Substitutions in a minibinder against ADP-ribose pyrophosphatase

The target was ADP-ribose pyrophosphatase from Planctomycetota.

Target sequence: MGYTYEYPRPAVCVDCVVFGLPETDTSRPPASPDVLLIQRGRPPFAGMWALPGGFVDIDEPLEAAAARELEEETGIRGAALEVAGVYGAPGRDPRGRTISIVYRALVWKSAHSPQGGDDAAKAQWFSLSALPPMAFDHNQIVKEITENLRRDIRTRPFGRELLPDSFTISELRRVYEIMLGCPVSARKLQSFLLKVGVIEPAEQAHSAPVETPTLGRRRKLFRFCSAVYEELARSGFTPEAFAGM

Starting binder sequence: SSLDDFTPEELARIRELLRERGYDNPEAEFAAPDEDFSGDDAEAASGPLSPADYKLLWRLFYAIFYA

Co-folded model of the target and the binder:
Amino acid sequence: MGYTYEYPRPAVCVDCVVFGLPETDTSRPPASPDVLLIQRGRPPFAGMWALPGGFVDIDEPLEAAAARELEEETGIRGAALEVAGVYGAPGRDPRGRTISIVYRALVWKSAHSPQGGDDAAKAQWFSLSALPPMAFDHNQIVKEITENLRRDIRTRPFGRELLPDSFTISELRRVYEIMLGCPVSARKLQSFLLKVGVIEPAEQAHSAPVETPTLGRRRKLFRFCSAVYEELARSGFTPEAFAGM
Amino acid sequence: SSLDDFTPEELARIRELLRERGYDNPEAEFAAPDEDFSGDDAEAASGPLSPADYKLLWRLFYAIFYA
Repeated sequence: MGYTYEYPRPAVCVDCVVFGLPETDTSRPPASPDVLLIQRGRPPFAGMWALPGGFVDIDEPLEAAAARELEEETGIRGAALEVAGVYGAPGRDPRGRTISIVYRALVWKSAHSPQGGDDAAKAQWFSLSALPPMAFDHNQIVKEITENLRRDIRTRPFGRELLPDSFTISELRRVYEIMLGCPVSARKLQSFLLKVGVIEPAEQAHSAPVETPTLGRRRKLFRFCSAVYEELARSGFTPEAFAGM
Repeated sequence: SSLDDFTPEELARIRELLRERGYDNPEAEFAAPDEDFSGDDAEAASGPLSPADYKLLWRLFYAIFYA
């Protein structure tokens, strides 16, 4: 049984542009991130590649729908999803009028296996330079969301979701080298980010016992200053703004 | 050529902000080889910056490490 409404309305769906970083790649320059696609099993566009996604359930918040569809179709859990665009051209979906709320995430490829026991061709990483023909308007979506990501790395800090709460400068540098596609000086990165207040020592203040020589050589740990990071990352579309939708 | 994306006013503001944060000669320090940086100087923290000033300094960071 359907719903009856006073006015016609579009259906709402979500789609996820998930960028996978090559954690184990030591190439110079590092390989750029790949994007995660699924192969459609049903019309329209049966057999074509598409972004993970689907319709939002009537009582479901948008971010919950994005996380659910991503896990169901690819097995990925716990990705930090950020609203990255809205796509509602009237003819984008041959099934009827739809609006897609598009989410973006950065993940390590090595931490996620898209083969969660489903059909062999269900989910796969693709190079951004060799994308297949895709269903719906998804080629356009990937192109535009990738361009937006590249702009974001030029204007704000990035990568917190790829790092533990406390991290070494080597771990931070690796994220920056992959995303920027060039070598990054660890010492310049550390000095700059500390002096402008984007990172801070993540103190061994918890003073956990360590089985190390008593000499002063030890891991230096850092963390992002949350207030600074969040202010700089604010785009006008925050997860909290969409959590109740 | 990366610095060409900044106006003269933006460059003046960047120099002011960096000097407040302990870069006595920002142009020389950013051009210097890696062996000239000291991790010890990196521990000094200044007070908060405005969001616009942070974004301006972040744009500079990208310019000096991407080129």

All structures, and all effects of a change on binding, were computed rather than measured.

The first mutant carried A67N at the binder's C-terminus, where Ala67 had no lasting contact with the target. The substitution was computed to be neutral, so the starting design remained the current lead. Asn67 found no partner either.

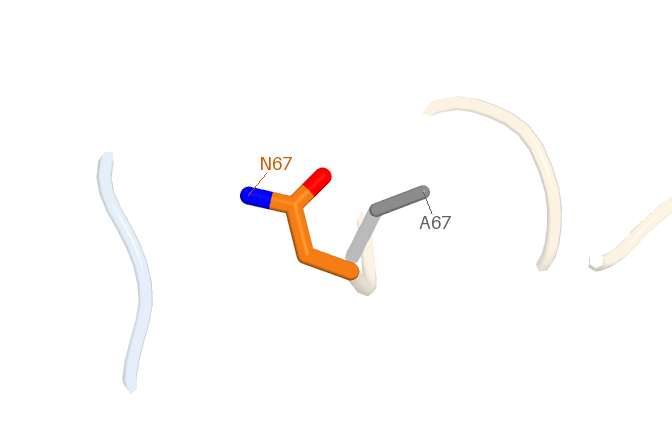
A67N, with the old side chain in gray and the new in orange; target residues, blue in the close-ups, are too distant to appear here. Each close-up shows one of several predicted models, with close polar atoms joined by dashes; the text goes by what most predictions agree on, which may be fewer bonds.

K55R changed a lysine in the binder's third helix that only grazed the target's Thr155. Predicted binding was about the same, and the substitution was not kept. Arg55 formed a hydrogen bond to the target's Ser235, but such bonds often gain little because they replace bonds to water.

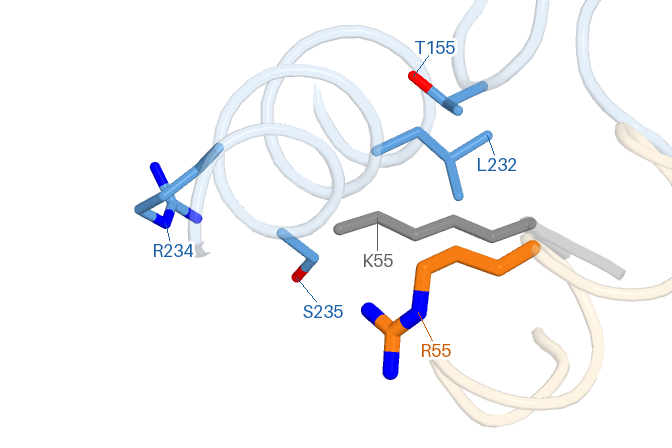
K55R beside target residues Thr155, Leu232, Arg234 and Ser235.

The next mutant combined L18F, A42D and K55R. In the binder, Leu18 of the first helix had no steady target contact, Ala42 in a loop lay against the target's Leu194, and Lys55 brushed the target's Thr155. This mutant was expected to be a stronger binder and became the current lead. Phe18 reached the target's Phe192 and Val196, Asp42 formed a salt bridge with its Lys220, and Arg55 rested on its Leu232. The binder's Phe30 and Trp58 also gained contacts. Since K55R alone had been neutral, the added hydrophobic packing or the charge pair seemed the likelier cause, though this mutant could not separate them.

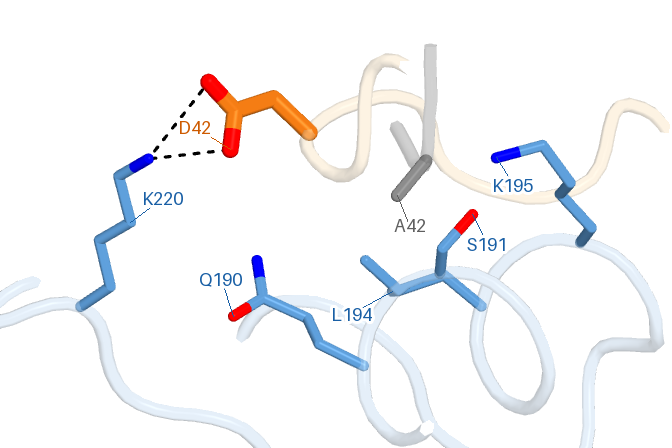
A42D among target residues Gln190, Leu194, Lys195 and Lys220.

L49F, F61Y and F65V were made together. The binder's loop residue Leu49 lightly touched the target's Val196. In the third helix, Phe61 sat against the target's Tyr176, Leu189, Phe192 and Leu193, and Phe65 against its Val184, Lys188, Leu189 and Phe192. The combination was computed to be strongly unfavorable and was discarded. No reliable bound structure emerged, so the new contacts were unknown. Tyrosine may have forced a hydroxyl into a greasy site, and valine may have been too small to replace a ring, but no single substitution could be blamed.

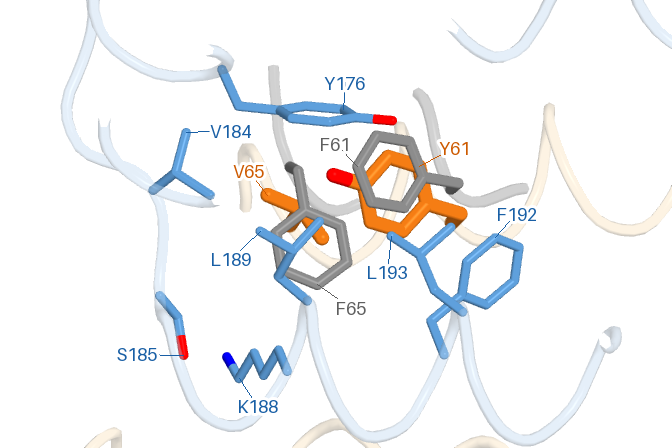
F61Y and F65V with target residues including Tyr176, Val184, Leu189, Phe192 and Leu193.

A67N was then tried in the current lead, whose terminal Ala67 just reached the target's Cys182. This time it was computed to be favorable, and it was carried forward. Asn67 made the same marginal contact, so the contacts did not explain the gain.

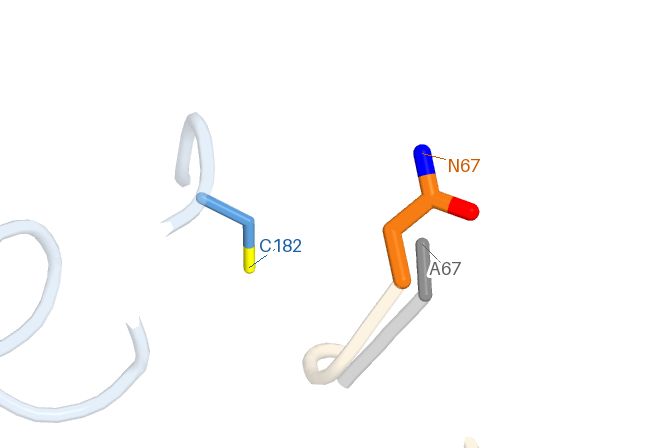
A67N near the target's Cys182.

Y23F, A44L and L49R all fell in binder loops. Tyr23 had hydrogen-bonded to the target's Ser191 and leaned on its Lys195, while Ala44 lay against the target's Pro201 and Leu49 skimmed its Val196. The mutant was expected to bind about as well as the current lead and was set aside. Phe23 kept the packing but lost the hydrogen bond, Leu44 grazed the target's Leu194, and Arg49 bonded to the backbone of its Val196. Either the tyrosine hydroxyl mattered little, or gains and losses cancelled.

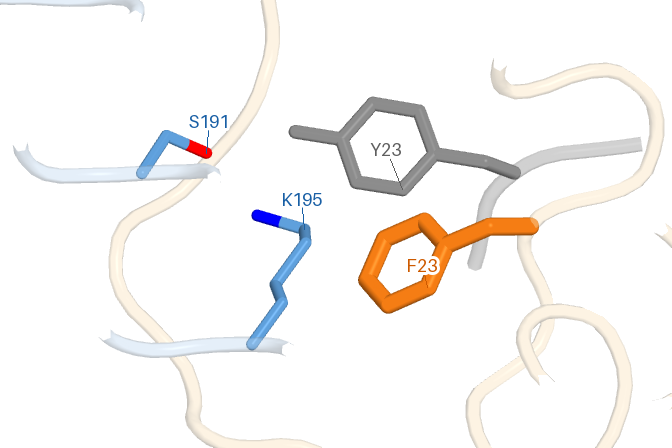
Y23F with target residues Ser191 and Lys195.

D41S replaced a binder loop aspartate whose backbone hydrogen-bonded to the target's Gln190. The computed effect was negligible, and the current lead stood. Ser41 kept that bond, added a backbone bond to the target's Ser191 and touched its Lys195. Backbone bonds need no particular side chain, which may explain the tolerance.

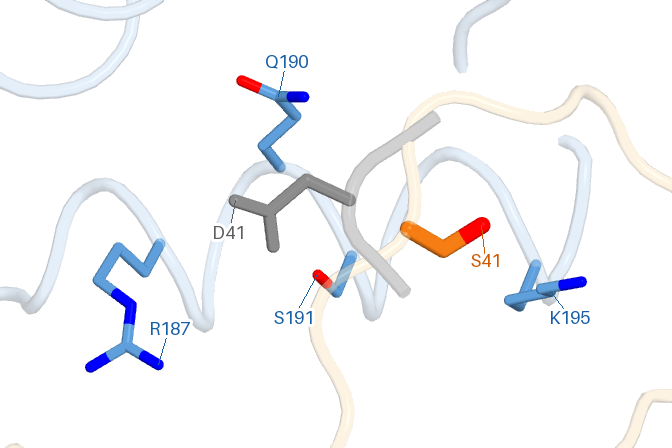
D41S with target residues Arg187, Gln190, Ser191 and Lys195.

Another set of loop substitutions comprised Y23M, P48S and S50P. The binder's Tyr23 contacted the target's Ser191 and Lys195, whereas Pro48 and Ser50 had no stable partners on the target. The set was computed to be favorable, and this mutant became the current lead. Met23 kept only the packing against Lys195, and Ser48 and Pro50 stayed out of contact. Elsewhere, the binder's Asp42 and Ala44 settled against the target's Lys220 and Glu200, respectively. Proline restricts the backbone, so moving one may have reshaped the loop, although the methionine could also have contributed.

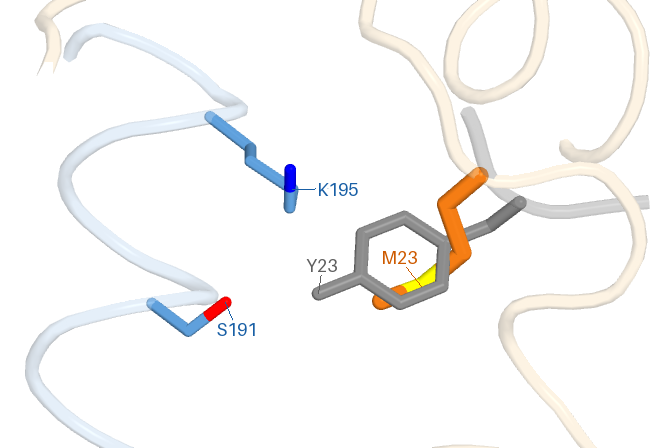
Y23M with target residues Ser191 and Lys195.

A44S was paired with R55A. The binder's Ala44 rested on the target's Glu200, and Arg55 by now made only glancing contact with the target's Leu232 and Ser235. Expected to be neither a stronger nor a weaker binder, the mutant was not adopted. Ser44 retained the packing and added a hydrogen bond to the backbone of the target's Ile199, while Ala55 scarcely reached Leu232. The long, charged side chain at binder position 55 appeared dispensable.

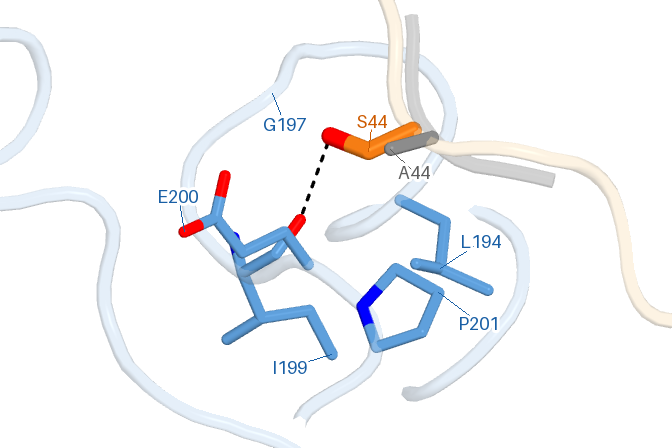
A44S with target residues including Ile199, Glu200 and Pro201.

E35D shortened a binder loop glutamate that had no persistent target contact. It was computed to make no real difference and was left out. Asp35 preserved the charge and likewise engaged nothing, presumably leaving the interface undisturbed.

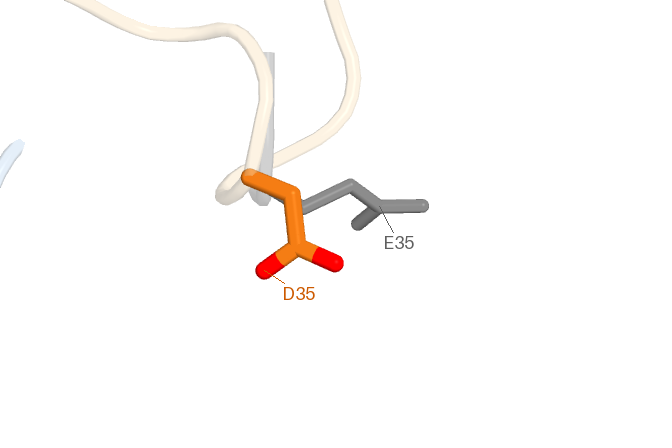
E35D, with no target residue close enough to be drawn.

D5G removed a side chain from a loop near the binder's N-terminus, where Asp5 did not engage the target. Predicted binding held level, so the current lead was unchanged. Gly5 made no contact either, and any added flexibility seemed harmless there.

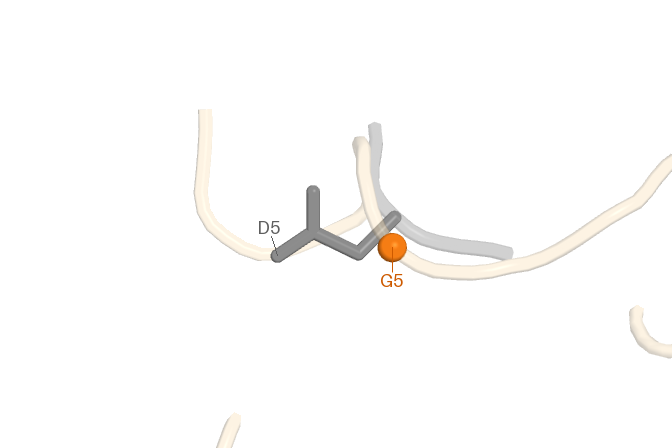
D5G, with no target residue within drawing distance.

E29K reversed a charge in the binder's second helix, where Glu29 made faint contact with the target's Lys188. The mutant was expected to be a much weaker binder and was rejected. Lys29 had no steady partner, and the neighboring Phe30 lost its packing against Lys188, although the binder's Asp36 gained a salt bridge to the target's Arg187. Repulsion from this basic stretch of the target was a plausible cause, because charges act over a distance even when side chains hardly meet.

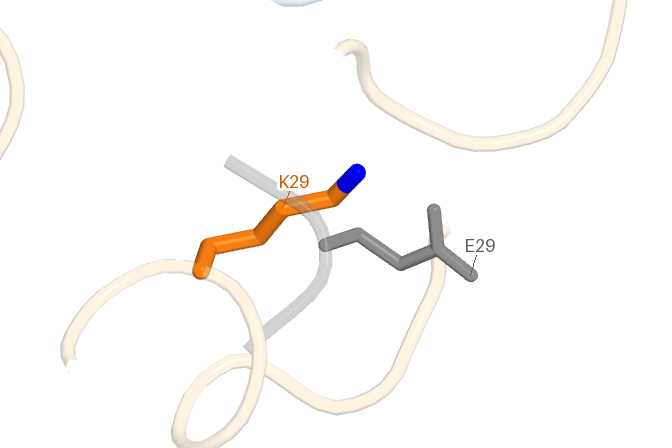
E29K, with no target residue near enough to appear.

W58E altered the binder's third helix. Trp58 had hydrogen-bonded to the backbone of the target's Ile153 and Arg156 and nestled among its Thr155, Arg156, Pro157, Phe158, Tyr176, Leu193 and Val198. The substitution was computed to be highly unfavorable and was dropped. The mutant could not be placed on the target with confidence. Glutamate probably left much of this largely nonpolar pocket empty while introducing a charge that was costly to bury.

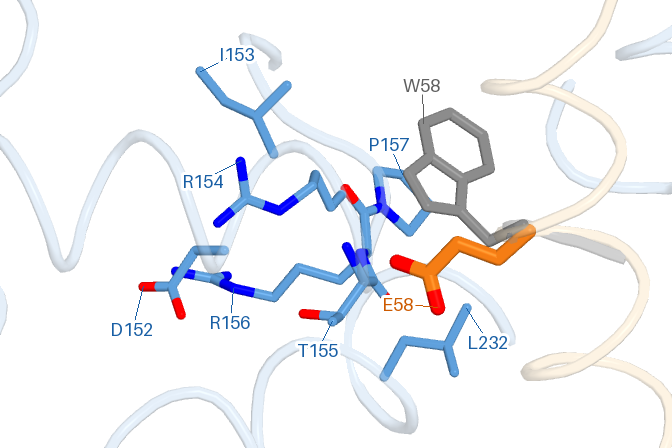
W58E laid onto the earlier design's pose, with target residues Asp152 through Pro157 and Leu232.

A44I enlarged the binder loop alanine that lay against the target's Glu200. The result was computed to be neutral, and alanine stayed. Ile44 leaned on the target's Pro201 instead, and the binder's Asp42 lost its packing against the target's Lys220. Together with the earlier leucine and serine mutants, this suggested a permissive position.

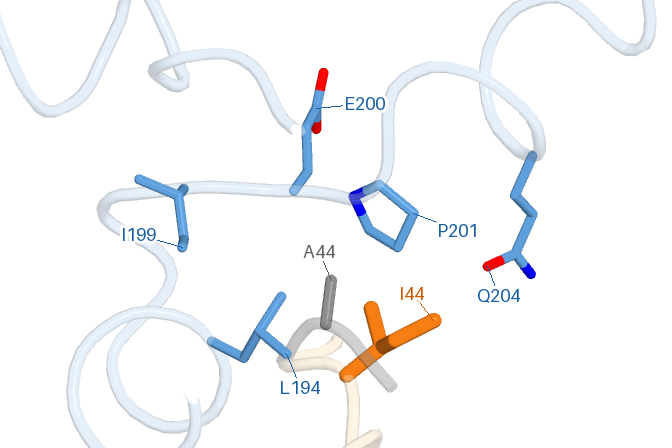
A44I with target residues including Leu194, Glu200 and Pro201.

D42A restored the binder's original alanine in place of an aspartate that hydrogen-bonded to the target's Gln190 and formed a salt bridge with its Lys220. The mutant was expected to be an equally good binder, and the current lead kept Asp42. Ala42 packed against the target's Leu194 and Lys195, perhaps compensating for the lost polar contacts. This pointed indirectly to Phe18 as the source of the earlier gain, though L18F was never tested alone.

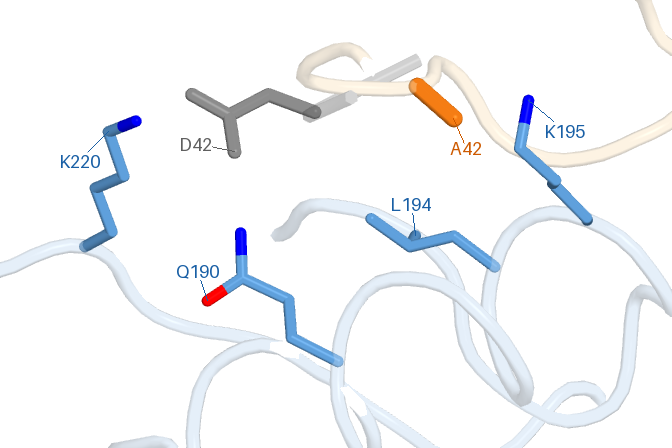
D42A with target residues Gln190, Leu194, Lys195 and Lys220.

D36A and D41S removed two negative charges from the binder's long loop. Asp36 had no regular target contact, while Asp41 at this stage formed a salt bridge with the target's Lys195. The pair was computed to be favorable and entered the current lead. Ala36 touched nothing on the target, Ser41 bonded through its backbone to the target's Gln190, and the binder's Asp40 gained a salt bridge with the target's Arg187. Thinning a crowded run of acidic residues may have let the loop settle better. D41S alone had been neutral in an earlier design, so the gain could have depended on D36A, the pairing or the changed background.

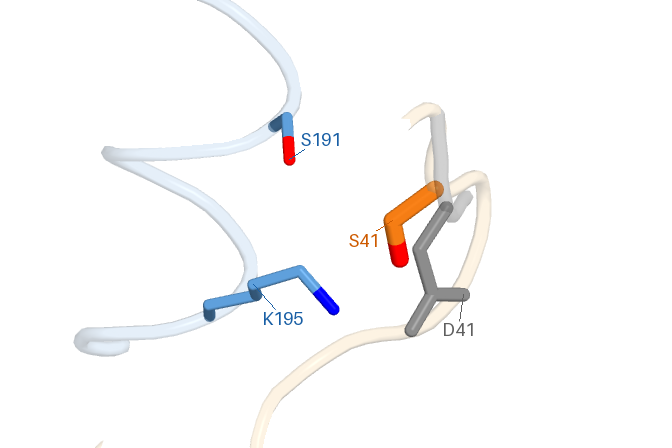
D41S beside target residues Ser191 and Lys195.

P26F, S41D and Y62E were introduced together. Pro26 in the binder's second helix had no steady contact, Ser41 bonded to the target's Gln190, and Tyr62 in the third helix lay against the target's Ile153, Arg154 and Leu180. This mutant was expected to be a weaker binder and was not retained. Phe26 found no partner, and Asp41 regained its salt bridge with the target's Lys195. Glu62 formed a salt bridge with Arg154 but gave up the two hydrophobic neighbors. The binder's Trp58 also lost contacts with the target's Ile153 and Phe158, and Asp34 lost its salt bridge to the target's Lys188. The new charge pairs may not have repaid the lost aromatic packing, though the substitutions were not separated.

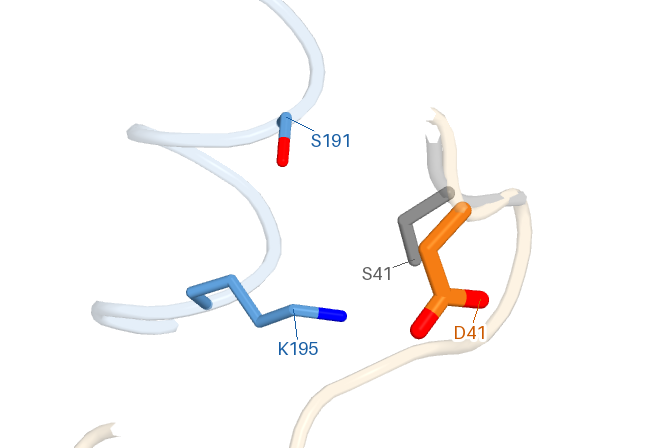
S41D beside target residues Ser191 and Lys195.

The best design overall was therefore the one that acquired D36A and D41S, on top of L18F, Y23M, A42D, P48S, S50P, K55R and A67N. It was expected to be a much stronger binder than the starting design, and its interface was predicted with confidence.

Final binder sequence: SSLDDFTPEELARIRELFRERGMDNPEAEFAAPDEAFSGDSDEAASGSLPPADYRLLWRLFYAIFYN

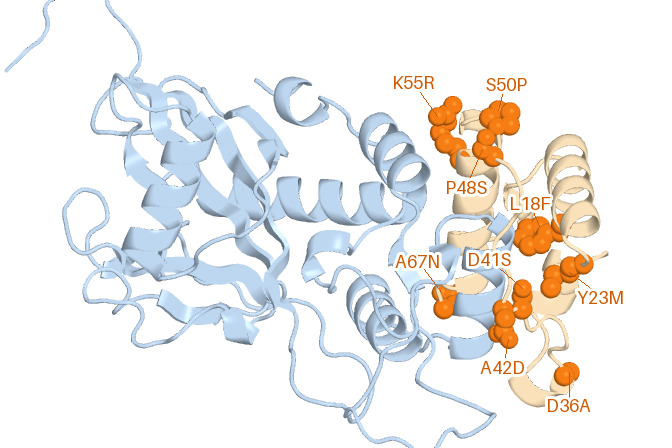
The final complex, with the target in pale blue, the binder in pale orange and side chains that differ from the start as orange spheres.

For this target, the predictions favored an aromatic face on the binder's third helix. Trp58 had the clearest support, filling the pocket between the target's Ile153 to Phe158 segment and its Tyr176, Leu193 and Val198. Phe61 and Phe65 covered the target's Leu189 and Phe192, Tyr62 covered its Ile153 and Leu180, and Phe18 extended the hydrophobic surface from the first helix, although these four were changed only in combinations.

Around that core, the predictions favored acidic loop residues facing the target's basic ones, with binder Asp34 meeting target Lys188 and binder Asp40 meeting target Arg187, supported by backbone hydrogen bonds. Binder positions 5, 35, 42, 44 and 55 tolerated the alternatives tried, and an extra polar contact did not reliably help. The changes to avoid, as modelled, were shrinking the core aromatics or making them more polar, and placing a positive charge at binder position 29, near the target's Lys188.